# Minibinder substitutions against the plasmid maintenance system killer protein

A glutamate lay at the heart of the site on the plasmid maintenance system killer protein, with a pair of arginines nearby and a nonpolar patch formed by a methionine, a leucine and a tyrosine. All structures and binding effects described here were computed, and none was measured.

Target sequence: MKVILSDKLKKSIGEDYRHLNKKAGQYSRVFKRRINEIKSMANCGDYLRYGLGNPHLLDGDFEGHLGVNISSNYRLIVRLCTSDYSPESLAACDKVIIEGVVDYHGKRSWIIP

Starting minibinder, 74 residues: GIKIYIVNKEVGYSEKDIKKVEKIALKAGRKFEKENKVKVEIVIFLQDNGAVILFRNAKTKKVKDRFSIPLKLN

Predicted starting complex, target first:
């Protein structure tokens, strides 16, 4: 599946992840593993059902995104490049944009970008 | 033979442990192909507490099965 870093995320960590450790610290390895796992899946439907890190659809302000575990409190935020979230559309969706990482502990705030 | 893709090699399992996982996955994959009359590929996701195995249709890439093999990091 095609995985793109958002413009804001690219500015923060670099296209080659050269600043990732400064931003993510000990969670940098899990961040990269999640990206590698997403890349290895054929489509969003399969990733949502079979992916590591308990991928799940988000609602509200994050509608159209997946949350994926980085740690107990940190979530990778993944935008689905599809017009709707039906099983058929998710199975046809083979492109996602990585928005960053959110801390769900206490007040929800972006860790990355 | 069956194509095997290994994801997250950086987790740091020994070559011996990875080879054990490959052998288990391959044996299960051959049985799955025979019983279901389908050609599959195997994807192995390495993680801190073992490996997660996917069987997917070799042509369509649609996932057909998922299971786990526990392993300990040294």
């Amino acid at each position: 599946m095609k995985v793109i870093l958002s413009d804001k995320l690219k500015k923060s960590i670099g296209e080659d992840y050269r600043h990732l450790n400064k931003k993510a610290g000990q969670y940098s390895r899990v961040f990269k593993r999640r990206i590698n796992e997403i890349k290895s899946m054929a489509n969003c439907g399969d990733y949502l059902r079979y992916g590591l890190g308990n991928p799940h659809l988000l609602d509200g302000d994050f509608e159209g995104h997946l949350g994926v575990n980085i740690s107990s409190n940190y979530r990778l935020i993944v935008r689905l490049c599809t017009s709707d979230y039906s099983p058929e559309s998710l199975a046809a969706c083979d492109k996602v944009i990585i928005e960053g990482v959110v801390d769900y502990h206490g007040k929800r705030s972006w860790i990355i970008p | 033979g069956i194509k095997i893709y290994i994801v997250n090699k950086e987790v740091g399992y020994s070559e011996k442990d990875i080879k054990k996982v490959e052998k288990i996955a391959l044996k299960a994959g051959r049985k799955f192909e025979k019983e279901n009359k389908v050609k599959v590929e195997i994807v192995i996701f390495l993680q801190d507490n073992g490996a997660v195995i996917l069987f997917r249709n070799a042509k369509t890439k649609k996932v057909k099965d998922r299971f786990s093999i526990p392993l300990k990091l040294n």

The binder met the site with its strands and their connecting loops. Each round made one substitution in the parent sequence, meaning the best design up to that point.

## Round 1: p.Glu10Leu

Prediction placed p.Glu10Leu far below the parent sequence, which was retained. Glu10, in a binder loop, had only grazed target Asn36, whereas Leu10 made a backbone hydrogen bond to target Arg29. These contacts did not explain so large a loss, although an acidic side chain may have suited the arginine-rich surroundings.

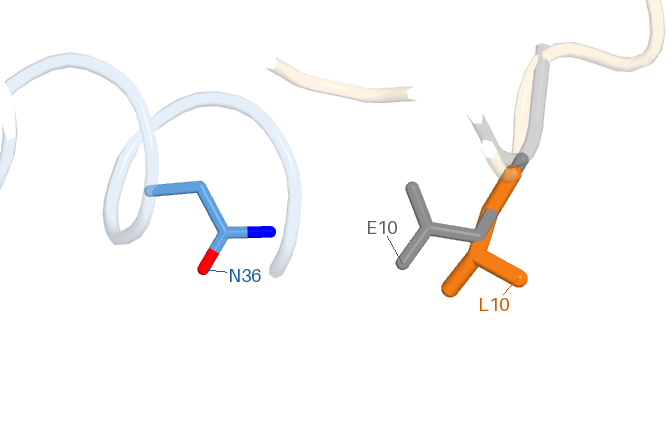
The p.Glu10Leu substitution near target Asn36, with the old side chain gray, the new one orange and the target residue blue. Only one of the repeated predictions is pictured each time, with dashes for its possible hydrogen bonds; the discussion ignores those that don't recur across predictions.

## Round 2: p.Ile53Val

The p.Ile53Val variant was predicted to associate with the target about as readily as the parent sequence. Neither side chain at this position in the binder's third strand made steady contact with the target, so shortening it probably left the interface alone. Ile53 stayed.

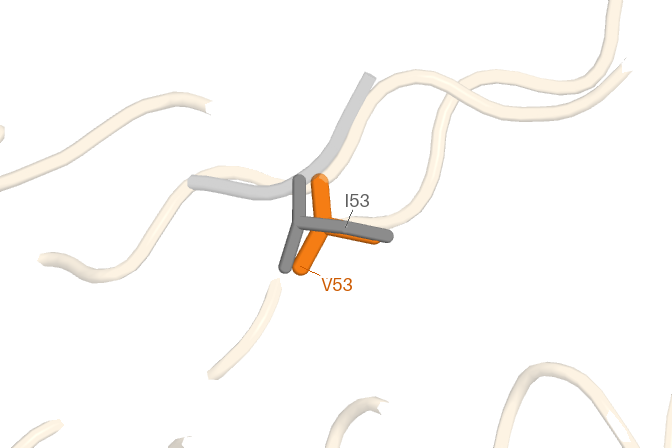
The p.Ile53Val substitution, with no target residue close enough to be drawn.

## Round 3: p.Lys61Asn

The p.Lys61Asn substitution severely compromised predicted affinity and was dropped. Lysine and asparagine at this binder loop position both only brushed target Ala42 and Asp46, so the contacts left the result unexplained. A lost long-range attraction between lysine and the aspartate was one possibility.

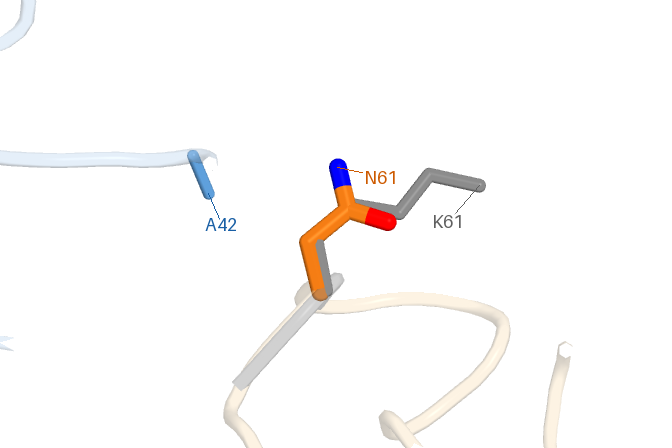
The p.Lys61Asn substitution beside target Ala42.

## Round 4: p.Asn8Leu

When p.Asn8Leu was tried, modelled binding dropped steeply. Asn8, in a binder loop, had rested against target Arg33 and hydrogen-bonded to target Glu37, but the variant could not be placed reliably on the target. Leucine is similar in size but lacks the amide, which suggested that the hydrogen bond mattered. Asn8 was kept.

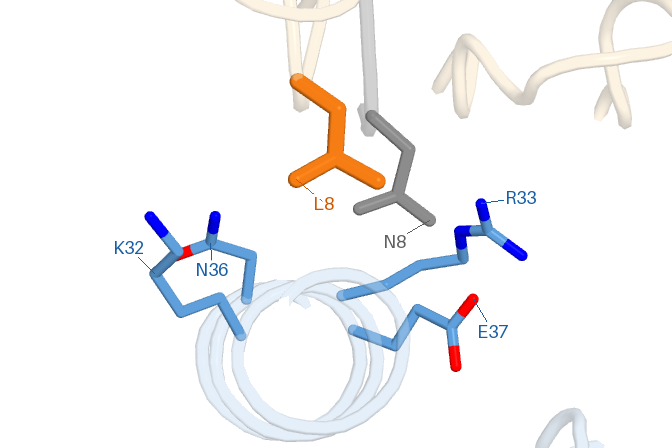
The p.Asn8Leu substitution among target Lys32, Arg33, Asn36 and Glu37.

## Round 5: p.Val63Arg

With p.Val63Arg applied, binding was expected to go down sharply, and the parent sequence stood. Binder Val63 had nestled from its loop against target Asp46 and Tyr50, while the arginine variant gave no trustworthy binding geometry. Arginine can pair with aspartate, but its long side chain probably did not fit the space that valine occupied.

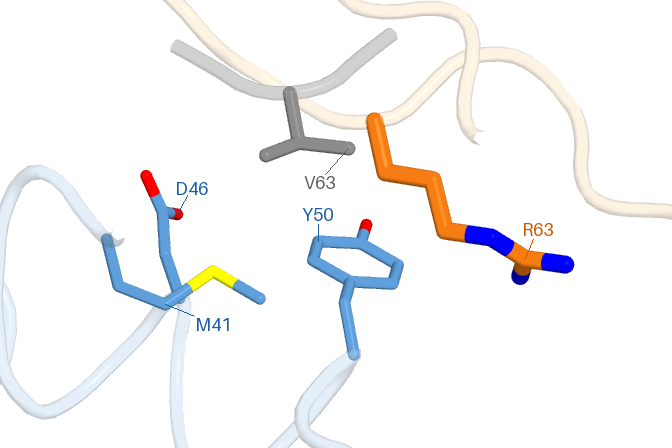
The p.Val63Arg substitution with target Met41, Asp46 and Tyr50.

## Round 6: p.Arg56Val

The calculation put p.Arg56Val far below the parent sequence, so Arg56 remained. From the binder's third strand, this arginine had hydrogen-bonded to the backbone of target Ser40. With valine, the arrangement of the complex became uncertain, plausibly because a short nonpolar side chain could neither reach that backbone nor bond to it.

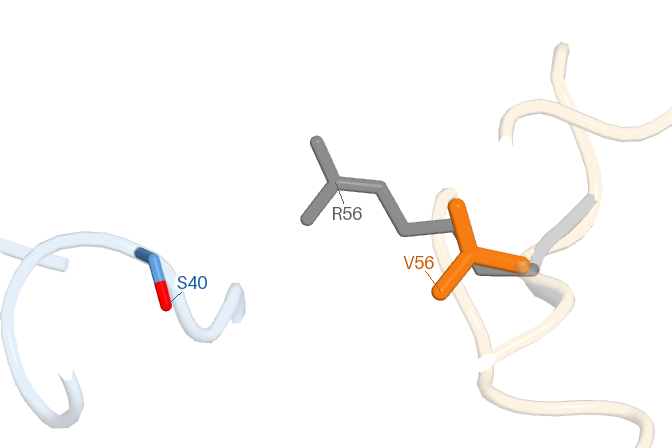
The p.Arg56Val variant laid onto the earlier design's pose, near target Ser40.

## Round 7: p.Val63Leu

The p.Val63Leu variant was predicted to associate much less readily than the parent sequence and was discarded. Leucine in this binder loop still leaned on target Tyr50 but lost valine's contact with target Asp46. Taken with the arginine result, this implied that the position needed a compact shape and that being nonpolar was not enough.

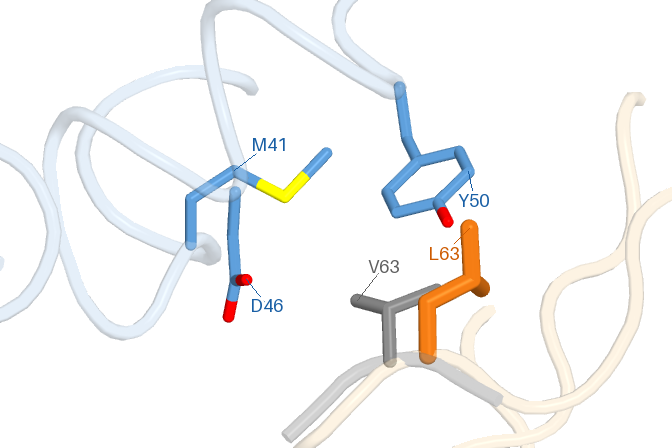
The p.Val63Leu substitution with target Met41, Asp46 and Tyr50.

## Round 8: p.Phe45Tyr

The p.Phe45Tyr substitution greatly weakened computed affinity and was not kept. Phe45, on the binder's second strand, had lain against target Glu37, Met41 and Leu52. Tyrosine kept the Glu37 and Leu52 contacts and both touched and hydrogen-bonded to target Ser40, but it lost Met41. Accommodating the hydroxyl may have pulled the ring off the methionine, at a cost that the new bond did not repay.

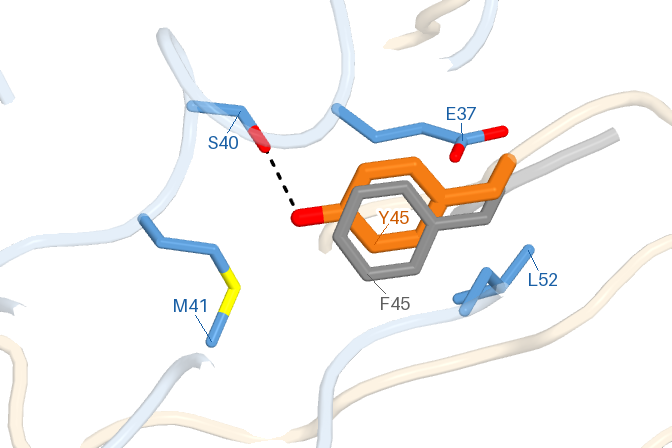
The p.Phe45Tyr substitution among target Glu37, Ser40, Met41 and Leu52.

## Round 9: p.Glu10Lys

On trying p.Glu10Lys, modelled binding fell heavily. The binder loop's glancing contact with target Asn36 gave way to no lasting contact at all. Lysine and leucine both removed a negative charge near the target's arginines, which could account for both losses, though the contacts did not establish this. Glu10 stayed.

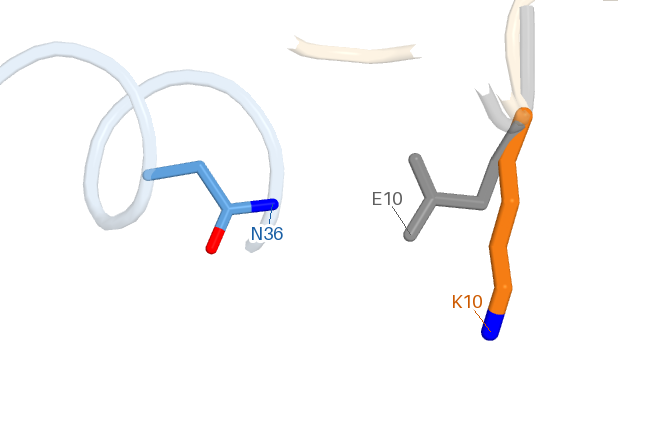
The p.Glu10Lys substitution near target Asn36.

## Round 10: p.Val43Ile

Once p.Val43Ile was applied, binding was expected to go up, and the variant became the parent sequence. Valine and isoleucine on the binder's second strand each only skimmed target Ser40, so the contacts offered no explanation. The extra carbon may have improved packing within the binder.

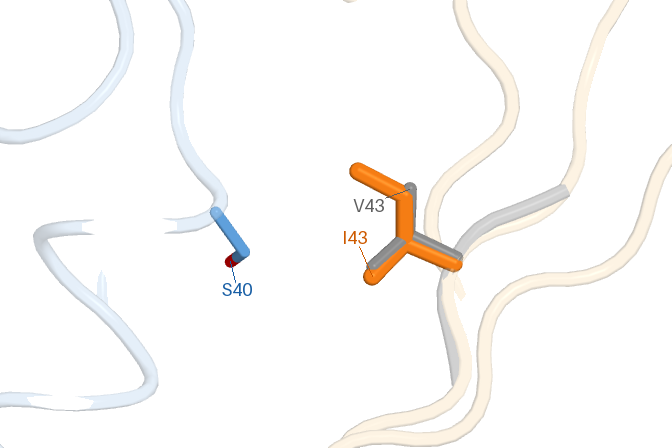
The p.Val43Ile substitution beside target Ser40.

## Round 11: p.Phe45Asn

Prediction ranked p.Phe45Asn far beneath the parent sequence, which kept Phe45. The binder's second strand lost the ring that had covered target Glu37, Met41 and Leu52, and no dependable complex emerged. Since tyrosine had also fared badly, this spot appeared to favor a large, wholly nonpolar side chain.

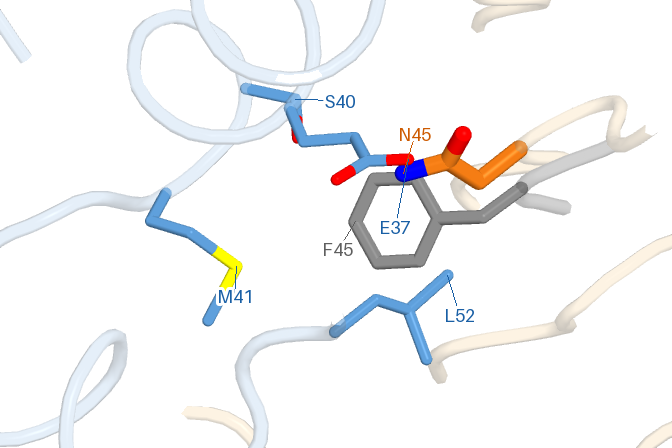
The p.Phe45Asn substitution among target Glu37, Ser40, Met41 and Leu52.

## Round 12: p.Val7His

The p.Val7His variant was computed to associate far less readily than the parent sequence and was set aside. Val7, on the binder's first strand, had sat against target Asn36 and Glu37, whereas histidine left the binder's placement in doubt. Its larger, more polar ring probably crowded the target helix.

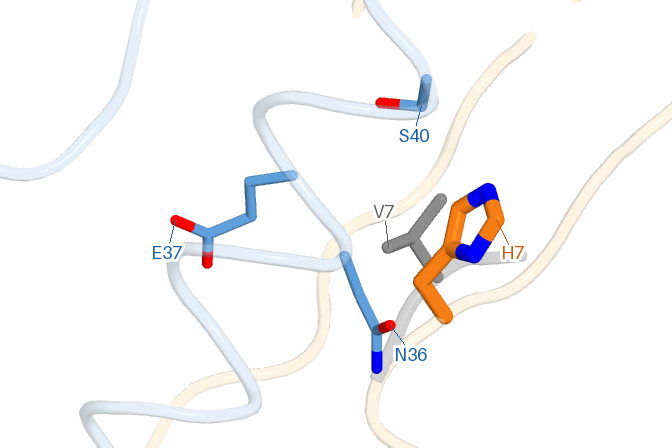
The p.Val7His substitution with target Asn36, Glu37 and Ser40.

## Round 13: p.Lys62Phe

The p.Lys62Phe substitution boosted predicted affinity and joined Ile43 in the parent sequence. Lysine in this binder loop had lightly touched target Asp46, and phenylalanine extended that faint contact to target Asn43 and Ala91. Elsewhere, a hydrogen bond between binder Asn8 and target Asn36 disappeared. The ring may have covered more of the site's edge, but such light contacts explained the gain only weakly.

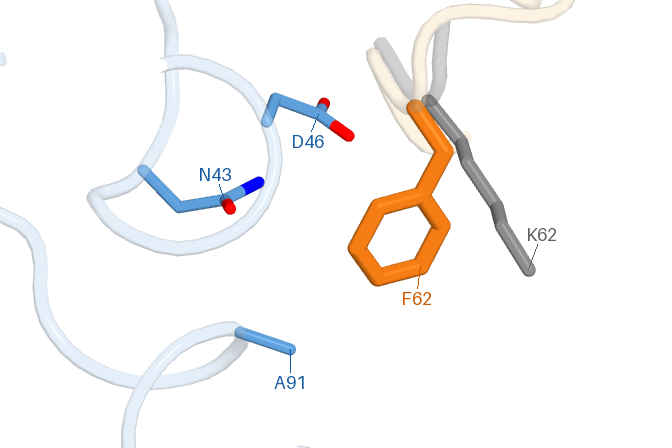
The p.Lys62Phe substitution near target Asn43, Asp46 and Ala91.

## Round 14: p.Val11Glu

When p.Val11Glu was tried, modelled binding dropped, and the parent sequence was unchanged. Val11, in a binder loop, had pressed against target Arg33. Glutamate formed salt bridges with target Arg29 and Arg33 and a backbone hydrogen bond to Arg29, while binder Asn8 regained its bond to target Asn36. These additions perhaps failed to repay the loss of valine's packing and the cost of stripping water from the charges.

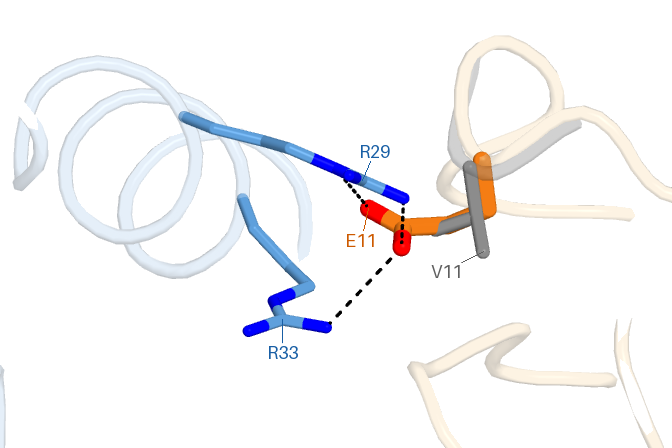
The p.Val11Glu substitution with target Arg29 and Arg33.

## Round 15: p.Arg66Lys

With p.Arg66Lys in place, binding was expected to stay roughly flat. Both residues, on the binder's fourth strand, lay along target Tyr50 and hydrogen-bonded to its backbone. Either long, basic side chain seemed able to fill the role, and the parent sequence kept Arg66.

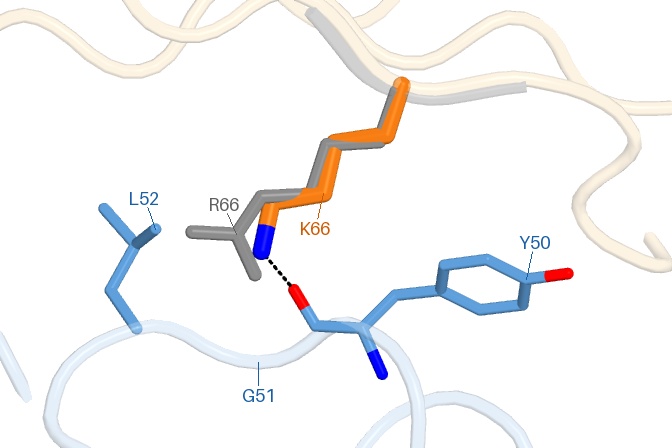
The p.Arg66Lys substitution beside target Tyr50, Gly51 and Leu52.

## Round 16: p.Gln47Asp

The calculation placed p.Gln47Asp above the parent sequence, and it was carried forward. Gln47, on the binder's second strand, had rested on target Leu52. Aspartate preserved that contact and added salt bridges to target Arg33 and Arg34, and the hydrogen bond from binder Asn8 to target Asn36 returned. These gains apparently outweighed repulsion from nearby target Glu37.

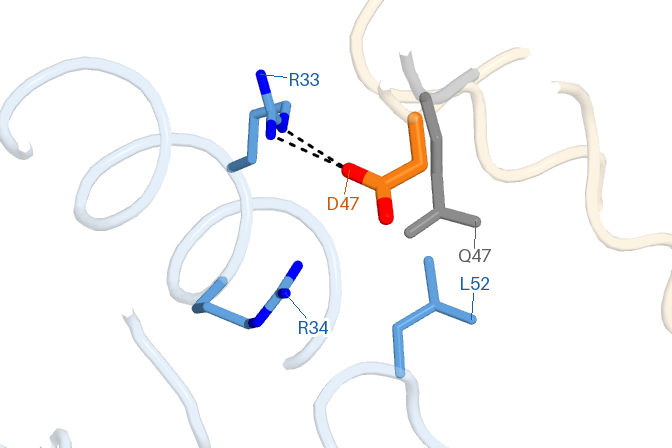
The p.Gln47Asp substitution with target Arg33, Arg34 and Leu52.

## Round 17: p.Asp47Tyr

The p.Asp47Tyr variant was predicted to associate less readily than the parent sequence, so Asp47 stayed. Tyrosine on the binder's second strand still contacted target Leu52 and relieved the repulsion with target Glu37, but it gave up the salt bridges to target Arg33 and Arg34. Both neutral residues thus trailed aspartate, pointing to charge as its advantage.

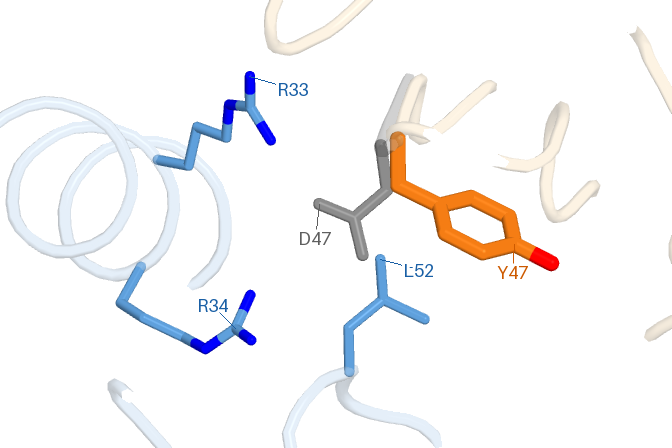
The p.Asp47Tyr substitution with target Arg33, Arg34 and Leu52.

## The resulting design

The best design combined p.Val43Ile, p.Lys62Phe and p.Gln47Asp. It was predicted to bind far better than the starting minibinder, and its interface was modelled with confidence.

Final sequence: GIKIYIVNKEVGYSEKDIKKVEKIALKAGRKFEKENKVKVEIIIFLDDNGAVILFRNAKTKFVKDRFSIPLKLN

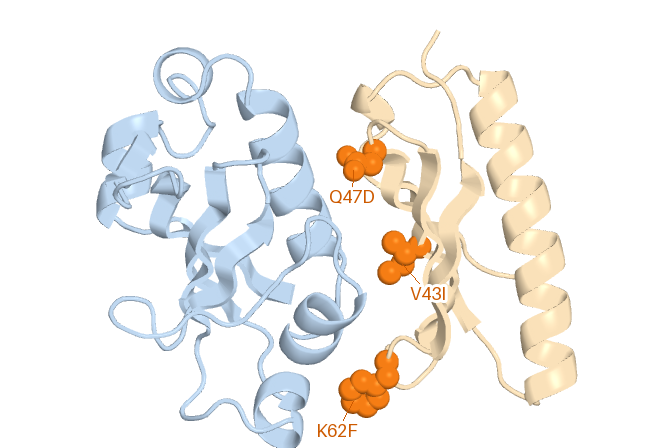
The whole final complex, with the target pale blue, the binder pale orange and the side chains that differ from the start as orange spheres.

## What this target wanted from a binder

The predictions favored a nonpolar center, with binder Phe45 against target Glu37, Met41 and Leu52. Binder Val52 and Leu54 added to that packing, though neither was varied. Around this center, compact valines were preferred at binder positions 7, 11 and 63.

Among polar contacts, the predictions favored an amide at binder position 8 for target Asn36 and Glu37, arginine at 56 for the backbone of target Ser40, and arginine or lysine at 66 for target Tyr50. An acid at binder position 47 engaged target Arg33 and Arg34, next to the untested salt bridge from binder Asp48 to Arg33. At the margins, the preferred binder residues were Ile43, Lys61, Phe62 and Glu10, the last of which hydrogen-bonded to target Asn36 in the final complex.

The binder changes to avoid, according to the predictions, were added polarity at 45, extra bulk at 7 or 63, loss of hydrogen bonding at 8 or 56, and removal of the charge at 10, 47 or 61. New salt bridges were not enough in themselves: an acid facing the target's arginines helped where it replaced binder Gln47 and preserved the packing, but hurt where it replaced binder Val11.